Researcher: The target is the LUD domain-containing protein from a Nitrososphaeria archaeon.
Target sequence: MGSDILKLFINRLEDLGAKTYICHSLEDLLQHINDLIKEVKTQILITGSETEYKKQLIERLKENNQNIQVIRVDSTIPVCDAELSIGFPELALANTGTVIYRASSGIEEASIYFPEIHISIISRNKILYDIEDLEGYVDDFLRRGESLYFITGPSSTADIEGEIVKGVHGPRRFYVFIIDGESV
Starting binder, the first parent sequence: MARKIVIEEPDYRLRIRPVNVGGNRILEARLIPKKGASVSSKTLLRYIKLAQRQQEEANLDALKFTLEREED

The predicted pose of the binder on its target:
């Protein structure tokens, strides 16, 4: 996948109102998200695919932020006060600015959509052009009884004129961190 | 507002509707295979693509696409 797909993904995400960053290491990522972490008063939720990178991120966040809860989302998490979620999508679609999560429960869905700030962390090599490119993956990610959750940027401005309650309109601040040079 | 859409096919049914999940409006698309039906990757992609179009037309920022267990 060439730089054209990456540029397209970034352009589409920015058109949708997301903010994008390219990082080359866990240290680089931690440095970039530090100011966002400082906004958190209660909880950071960590969701998405299981990788060694995710485990290391959780460890570093817990070491550096002992005043807040860093919660790995599973079937047992009651979350009502989280300000930030960090997710590891399975794939992304550049042409639509979409990140794709596997979802097996409403708790996992809520962990992405309730917090005002969402950070998606994805390896460059998981960014596909569009839907047609899922053909080689969809049988692995979507079995009978399972769901895929497609997220296309932050909540639109159309929600501003309706009744707005925090945590019910999807993330208003949406960040995508693209990891180039490491497997996420 | 997004409408409920039901597409009936010989081997499967697709149901698309807006749903509230904790106050969030998302688009739910459920592909339901009929008894004994198989669903190819091309079929999944066709219906995911259709559901994304409905998501865009409804101005909803999220789509949940589910491949259901087969109909009894």
């Amino acid at each position: 996948m060439g730089s054209d797909i990456l540029k397209l993904f970034i352009n589409r995400l920015e058109d949708l109102g997301a903010k994008t960053y390219i990082c080359h290491s866990l240290e680089d990522l931690l440095q970039h998200i530090n100011d966002l972490i400082k906004e958190v008063k209660t909880q950071i939720l960590i969701t998405g695919s299981e990788t060694e990178y995710k485990k290391q991120l959780i460890e570093r966040l817990k070491e550096n932020n002992q005043n807040i809860q860093v919660i790995r989302v599973d079937s047992t998490i009651p979350v009502c006060d989280a300000e930030l979620s960090i997710g590891f999508p399975e794939l992304a679609l550049a042409n639509t600015g979409t990140v794709i999560y596997r979802a097996s429960s409403g708790i996992e869905e809520a962990s992405i959509y309730f917090p005002e700030i969402h950070i998606s962390i994805i390896s460059r090599n998981k960014i596909l052009y569009d839907i047609e490119d899922l053909e080689g993956y969809v049988d692995d990610f979507l079995r009978r009884g399972e769901s895929l959750y497609f997220i296309t940027g932050p909540s639109s401005t159309a929600d501003i004129e309706g009744e707005i309650v925090k945590g019910v309109h999807g993330p208003r601040r949406f960040y995508v961190f693209i990891i180039d040079g490491e497997s996420v | 507002m997004a409408r409920k859409i039901v597409i009936e096919e010989p081997d499967y049914r697709l149901r698309i509707r807006p749903v509230n999940v904790g106050g969030n409006r998302i688009l739910e698309a459920r592909l339901i295979p009929k008894k004994g039906a198989s669903v190819s990757s091309k079929t999944l992609l066709r219906y995911i693509k259709l559901a994304q179009r409905q998501q865009e037309e409804a101005n909803l920022d999220a789509l949940k696409f589910t491949l259901e267990r087969e109909e009894d």
All structures and binding effects discussed here are computed, by scoring interfaces that a model generates, and none is measured. The first mutant is L63→P + K64→L + F65→Y, all in the binder's strand 4. In the parent sequence, L63 pairs backbone to backbone with the target's F150 and sits against it, K64 forms a salt bridge with E109, and F65 covers L142 while pairing with L148. What happens?

Modeller: The mutant is predicted to weaken binding severely, so the parent sequence stays. The model finds no placement it can trust, which leaves no new contacts to read. Proline has no backbone N–H, so P63 may disturb the strand pairing, but the three mutations can't be separated.

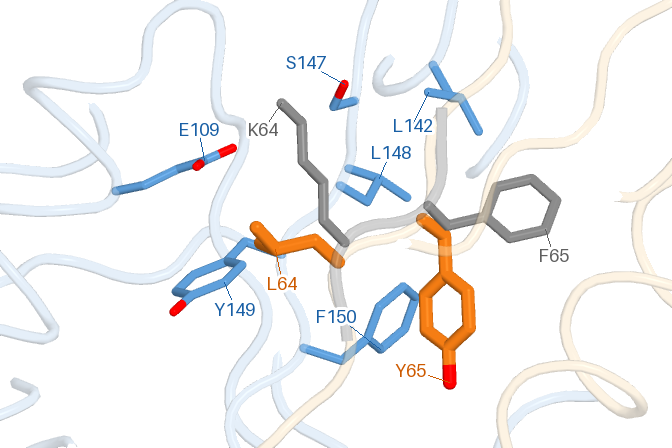
K64→L and F65→Y laid onto the parent pose, near the target's E109, L142 and Y149; old side chains are gray, new ones orange and target residues blue. Throughout, dashed lines are the polar contacts of just the one model drawn; the text follows the consensus of the predictions, so the two can differ.

Researcher: Next is N24→V + P33→H + Q52→H. N24, in strand 3, touches the target's Y113 and hydrogen-bonds to the backbone of H169 and G170. P33, also in strand 3, lies against R144, and Q52, in helix 1, against I131.

Modeller: This one is predicted to bind more tightly, and it becomes the parent sequence. V24 keeps Y113 and rests on H169 and G170 without the hydrogen bonds. H52 hydrogen-bonds to T96 and also touches T98 and I131, while H33 finds no lasting partner. A likely factor is that histidine offers both a ring and polar nitrogens to this mixed patch, though the gain belongs to the set.

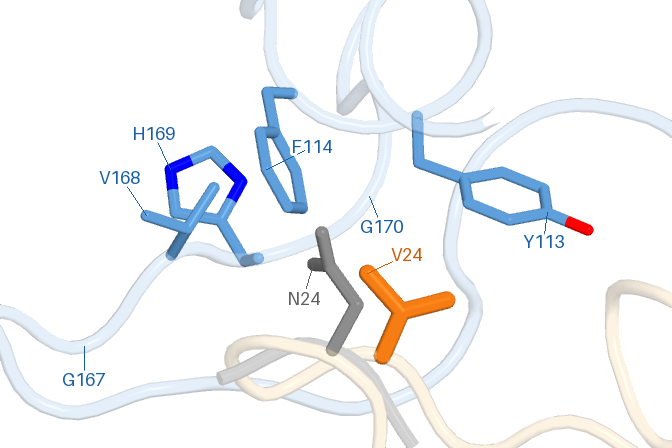
N24→V beside the target's Y113, H169 and G170.

Researcher: With those three in place, consider H52→A + N59→Y + F65→L. H52 has the T96 hydrogen bond just described, N59 sits in a loop and only grazes S156, and F65 covers L142 and pairs with L148.

Modeller: Binding is predicted to weaken, and the parent sequence is unchanged. The binder settles in a different pose: A52 scarcely reaches I131, Y59 gains S155, and L65 has no stable contact. Alanine's side chain cannot hydrogen-bond to T96, which may contribute.

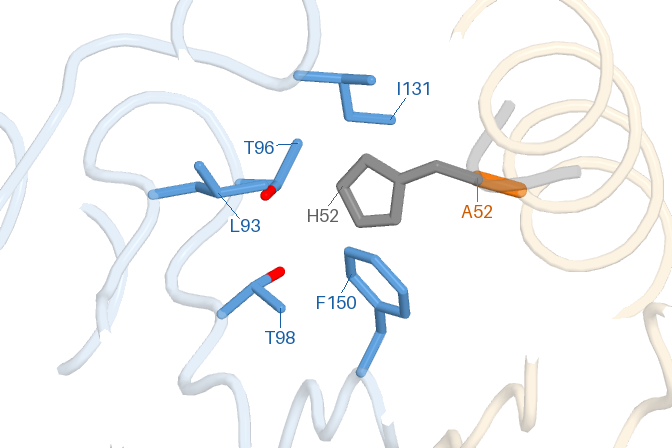
H52→A in helix 1, near the target's T96, T98 and I131.

Researcher: The next mutant is I48→V + D61→A + F65→M. I48, in helix 1, nestles against I131 and F150. D61, in the loop before strand 4, pairs with T152's backbone and hydrogen-bonds to S155 and to the backbone of S156. F65 has its usual L142 and L148 contacts.

Modeller: It is predicted to bind far more weakly, so nothing carries forward. V48 still holds I131 and F150, but A61 and M65 lose their contacts in a changed pose. One plausible cause is that alanine's side chain can't replace aspartate's hydrogen bonds.

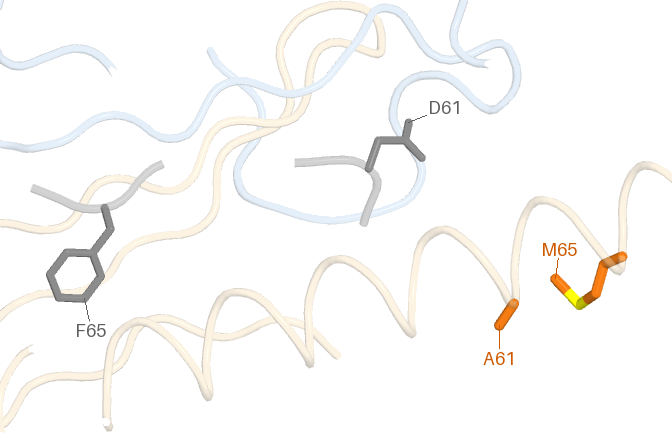
D61→A and F65→M, with the old binder laid onto the new pose; no target residue is close enough to be drawn.

Researcher: What about L44→I + L60→K + L67→Q? L44, in helix 1, touches D139. L60, in a loop, hydrogen-bonds through its backbone to T152, and L67, in strand 4, covers L142 and R143.

Modeller: The mutant is predicted to weaken binding, and the parent sequence stands. The pose differs, I44 makes only faint contact with V138, L142 and R143, and neither K60 nor Q67 holds anything steadily. Polar glutamine probably suits greasy L142 less well than leucine does, but the mutations share the result.

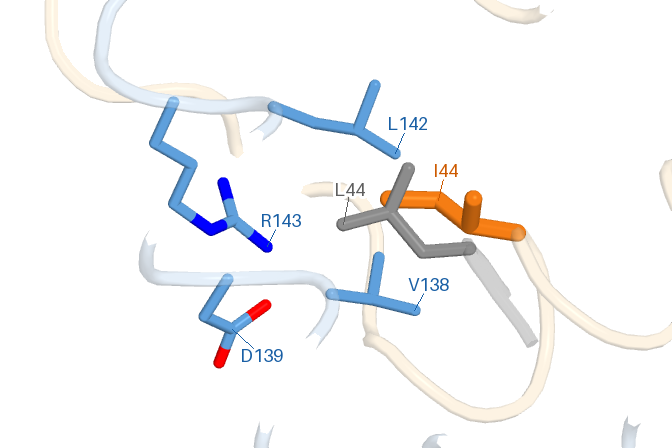
L44→I in helix 1, facing the target's V138, D139, L142 and R143.

Researcher: Now G22→A + A62→M. G22, in a loop, brushes F114, V168 and H169, while A62, in strand 4, rests on Y113.

Modeller: Predicted binding hardly changes, so the parent sequence is kept. A22 settles on F114, and M62 reaches Y149 and I151 as well as Y113. The contacts don't explain why this wider reach brings no predicted gain.

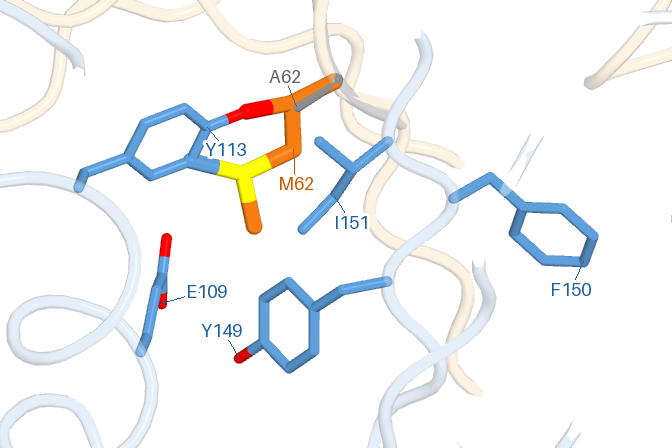
A62→M in strand 4, near the target's Y113, Y149 and I151.

Researcher: Another mutant changes the same strand position: S41→I + L45→A + A62→L. In helix 1, S41 hydrogen-bonds to D139 and L45 lies on E132 and E135. A62 again touches Y113.

Modeller: A large loss of binding is predicted, and the parent sequence remains. The pose shifts; I41 moves onto E132, A45 onto I131, and L62 onto Y113, G153 and P154. Isoleucine's side chain can't hydrogen-bond to D139, a possible part of the cost.

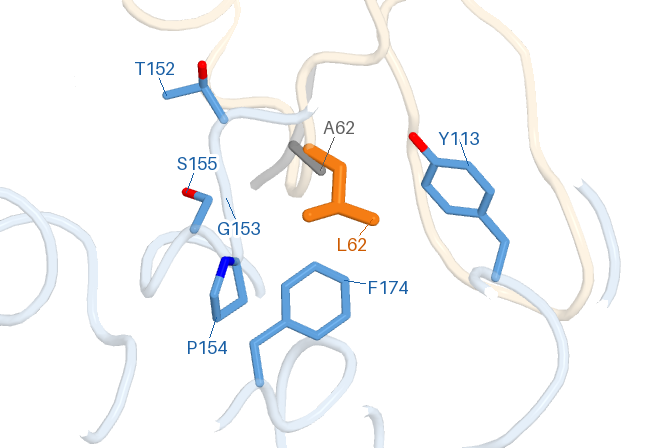
A62→L, with the old binder laid onto the new pose, near the target's Y113, G153 and P154.

Researcher: Then V21→N + A62→G. V21, in strand 2, only skims E109, and A62 has its Y113 contact.

Modeller: This mutant is predicted to bind much more weakly and is dropped. The pose shifts, N21 picks up Y113 and G170, and G62 touches nothing steadily. Glycine has no side chain to cover Y113, which may matter, though V21→N could matter too.

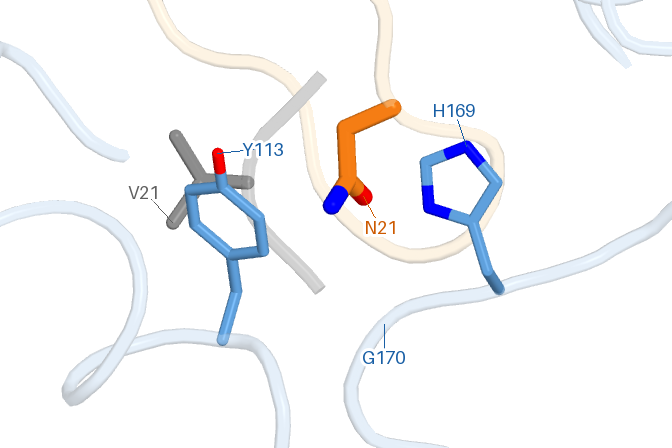
V21→N, with the old binder laid onto the new pose, near the target's Y113, H169 and G170.

Researcher: Glycine also appears in V24→L + K49→R + A62→G. V24 covers Y113, H169 and G170; K49, in helix 1, touches I131 and forms a salt bridge with E132; A62 meets Y113.

Modeller: Weaker binding is predicted, and the parent sequence stays. L24 keeps Y113 but trades its other partners for S155 and P171. R49 retains both of lysine's contacts, as expected from its matching charge, and G62 makes only slight contact. The contacts don't show which mutation is responsible.

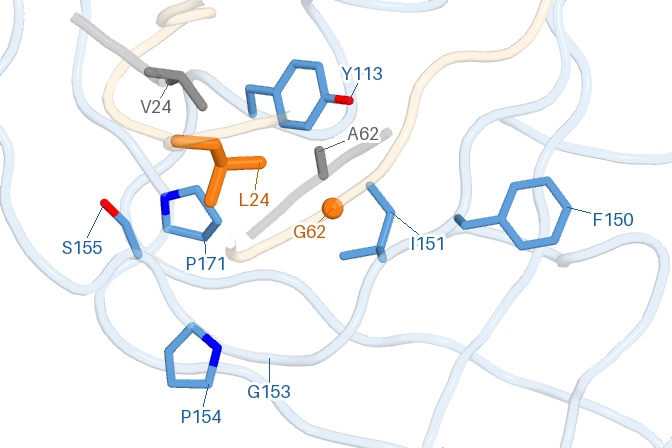
V24→L and A62→G, near the target's Y113, I151, S155 and P171.

Researcher: Back in helix 1, the mutant is L44→K + L45→F. L44 touches D139, and L45 touches E132 and E135.

Modeller: Binding is predicted to weaken greatly, so the parent sequence holds. On paper the contacts look richer: K44 forms a salt bridge with D139 and touches V138, while F45 spreads over I131, E132, L134, E135 and V138. Yet the whole pose is different, and these local contacts don't account for the loss.

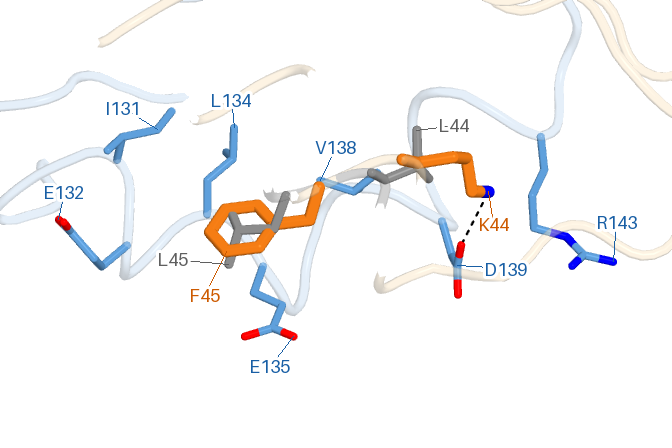
L44→K and L45→F in helix 1, near the target's E132, E135, V138 and D139.

Researcher: And S41→Q + N59→G? S41 has its hydrogen bond to D139, and N59 barely meets S156.

Modeller: No real change in binding is predicted, and the parent sequence is retained. Q41 touches E135 and D139 and hydrogen-bonds to the backbone of G136; G59 has no steady contact. Glutamine is longer but still polar, which may be why the site tolerates it.

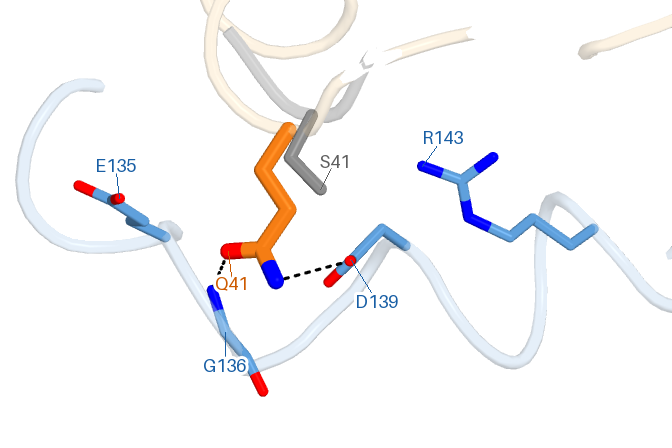
S41→Q in helix 1, near the target's E135, G136 and D139.

Researcher: Next, D61→N + A62→I. D61 has its hydrogen bonds around T152, S155 and S156, and A62 its contact with Y113.

Modeller: The mutant is predicted to strengthen binding, and both mutations enter the parent sequence. N61 keeps the backbone pairing with T152, hydrogen-bonds to the backbone of G153 and P154, and touches P154. I62 stays on Y113. Asparagine loses the charge but can still hydrogen-bond, a plausible help, though neither mutation is isolated.

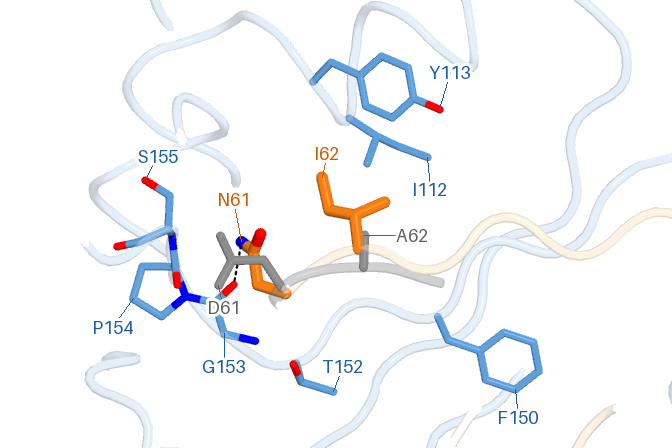
D61→N and A62→I, near the target's Y113, T152, G153 and P154.

Researcher: On that parent, take Q55→F + K64→P + T66→I. Q55, in helix 1, hydrogen-bonds to the backbone of F150. In strand 4, K64 has its salt bridge with E109 and touches S147 and Y149, and T66 touches S147.

Modeller: It is predicted to bind far more weakly, leaving the parent sequence as it was. The pose shifts: F55 moves onto T152, P64 keeps only Y149, and I66 keeps S147. Proline carries no charge to pair with E109, one likely cost among several.

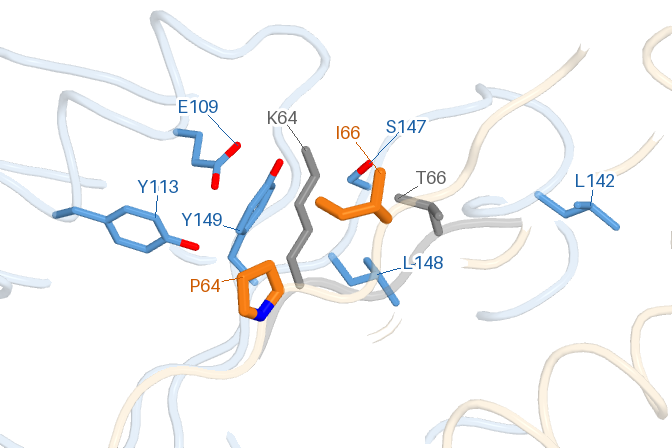
K64→P and T66→I in strand 4, near the target's E109, S147 and Y149.

Researcher: What of G22→V + I62→Q + L63→F? G22 grazes F114, I62 covers Y113, and L63 pairs with F150 and sits on it.

Modeller: Weaker binding is the prediction, and the parent sequence is kept. V22 rests on A110 and F114, Q62 touches Y113 and I151, and F63 preserves both of leucine's contacts. Elsewhere, H52 loses its hydrogen bonds to T96 and T98, which may contribute.

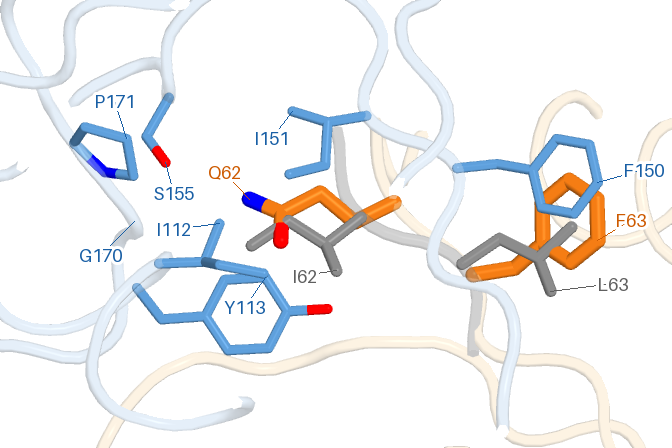
I62→Q and L63→F in strand 4, near the target's Y113, F150 and I151.

Researcher: The last mutant is R25→T + K64→V + F65→K. R25, in strand 3, has no steady partner; K64 holds E109, S147 and Y149; F65 covers L142 and pairs with L148.

Modeller: A severe weakening is predicted, so the parent sequence survives. In a different pose, T25 pairs with T152's backbone, while V64 and K65 hold nothing. Uncharged valine can't form the salt bridge with E109, a probable part of the loss.

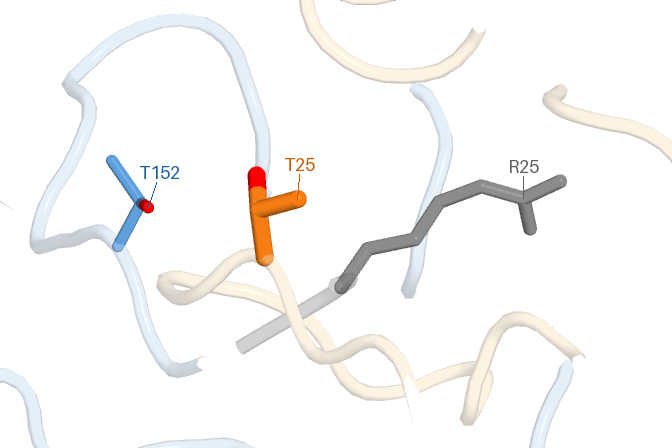
R25→T, with the old binder laid onto the new pose, near the target's T152.

Researcher: Which sequence is best overall?

Modeller: The one carrying N24→V + P33→H + Q52→H + D61→N + A62→I, which is predicted to bind more tightly than the starting binder.
Final binder: MARKIVIEEPDYRLRIRPVNVGGVRILEARLIHKKGASVSSKTLLRYIKLAHRQQEEANLNILKFTLEREED

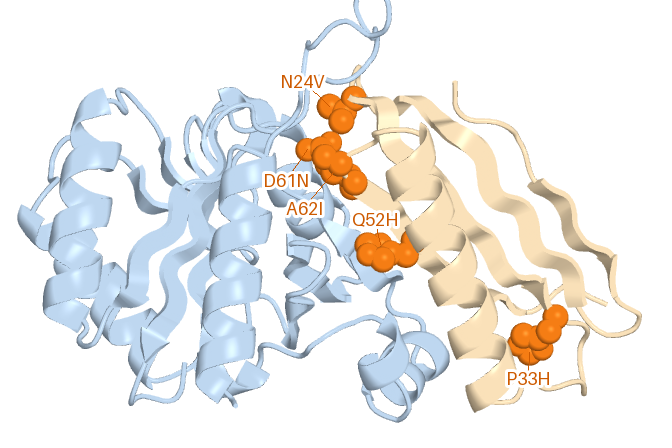
The whole final complex, with the target in pale blue, the binder in pale orange and the side chains that differ from the start as orange spheres.

Researcher: So what does this target want from a binder?

Modeller: Every mutant combines mutations, so these are leanings. In strand 4, the predictions favor L63 pairing with F150, a positive lysine at 64 facing E109, and aromatic F65 on L142. Every replacement tried at 64 or 65 falls in a weaker mutant. Position 61 favors a side chain that can hydrogen-bond near T152 to P154: asparagine is in the best sequence, alanine in a much weaker mutant.

Around Y113, V24 and I62 are favored. Size alone isn't the rule at 62, where methionine comes out neutral and leucine, glycine and glutamine all sit in weaker mutants.

Researcher: And helix 1?

Modeller: It meets an acidic, partly greasy surface. Position 41 favors a small or medium polar residue near D139, 49 a positive one for E132, and 52 a histidine for T96 and T98. Leucine is the safest choice at 44 and 45, since every substitute tried there belongs to a weaker mutant. What to avoid is proline in strand 4, loss of charge at 64, and trusting a few added contacts when the whole pose moves.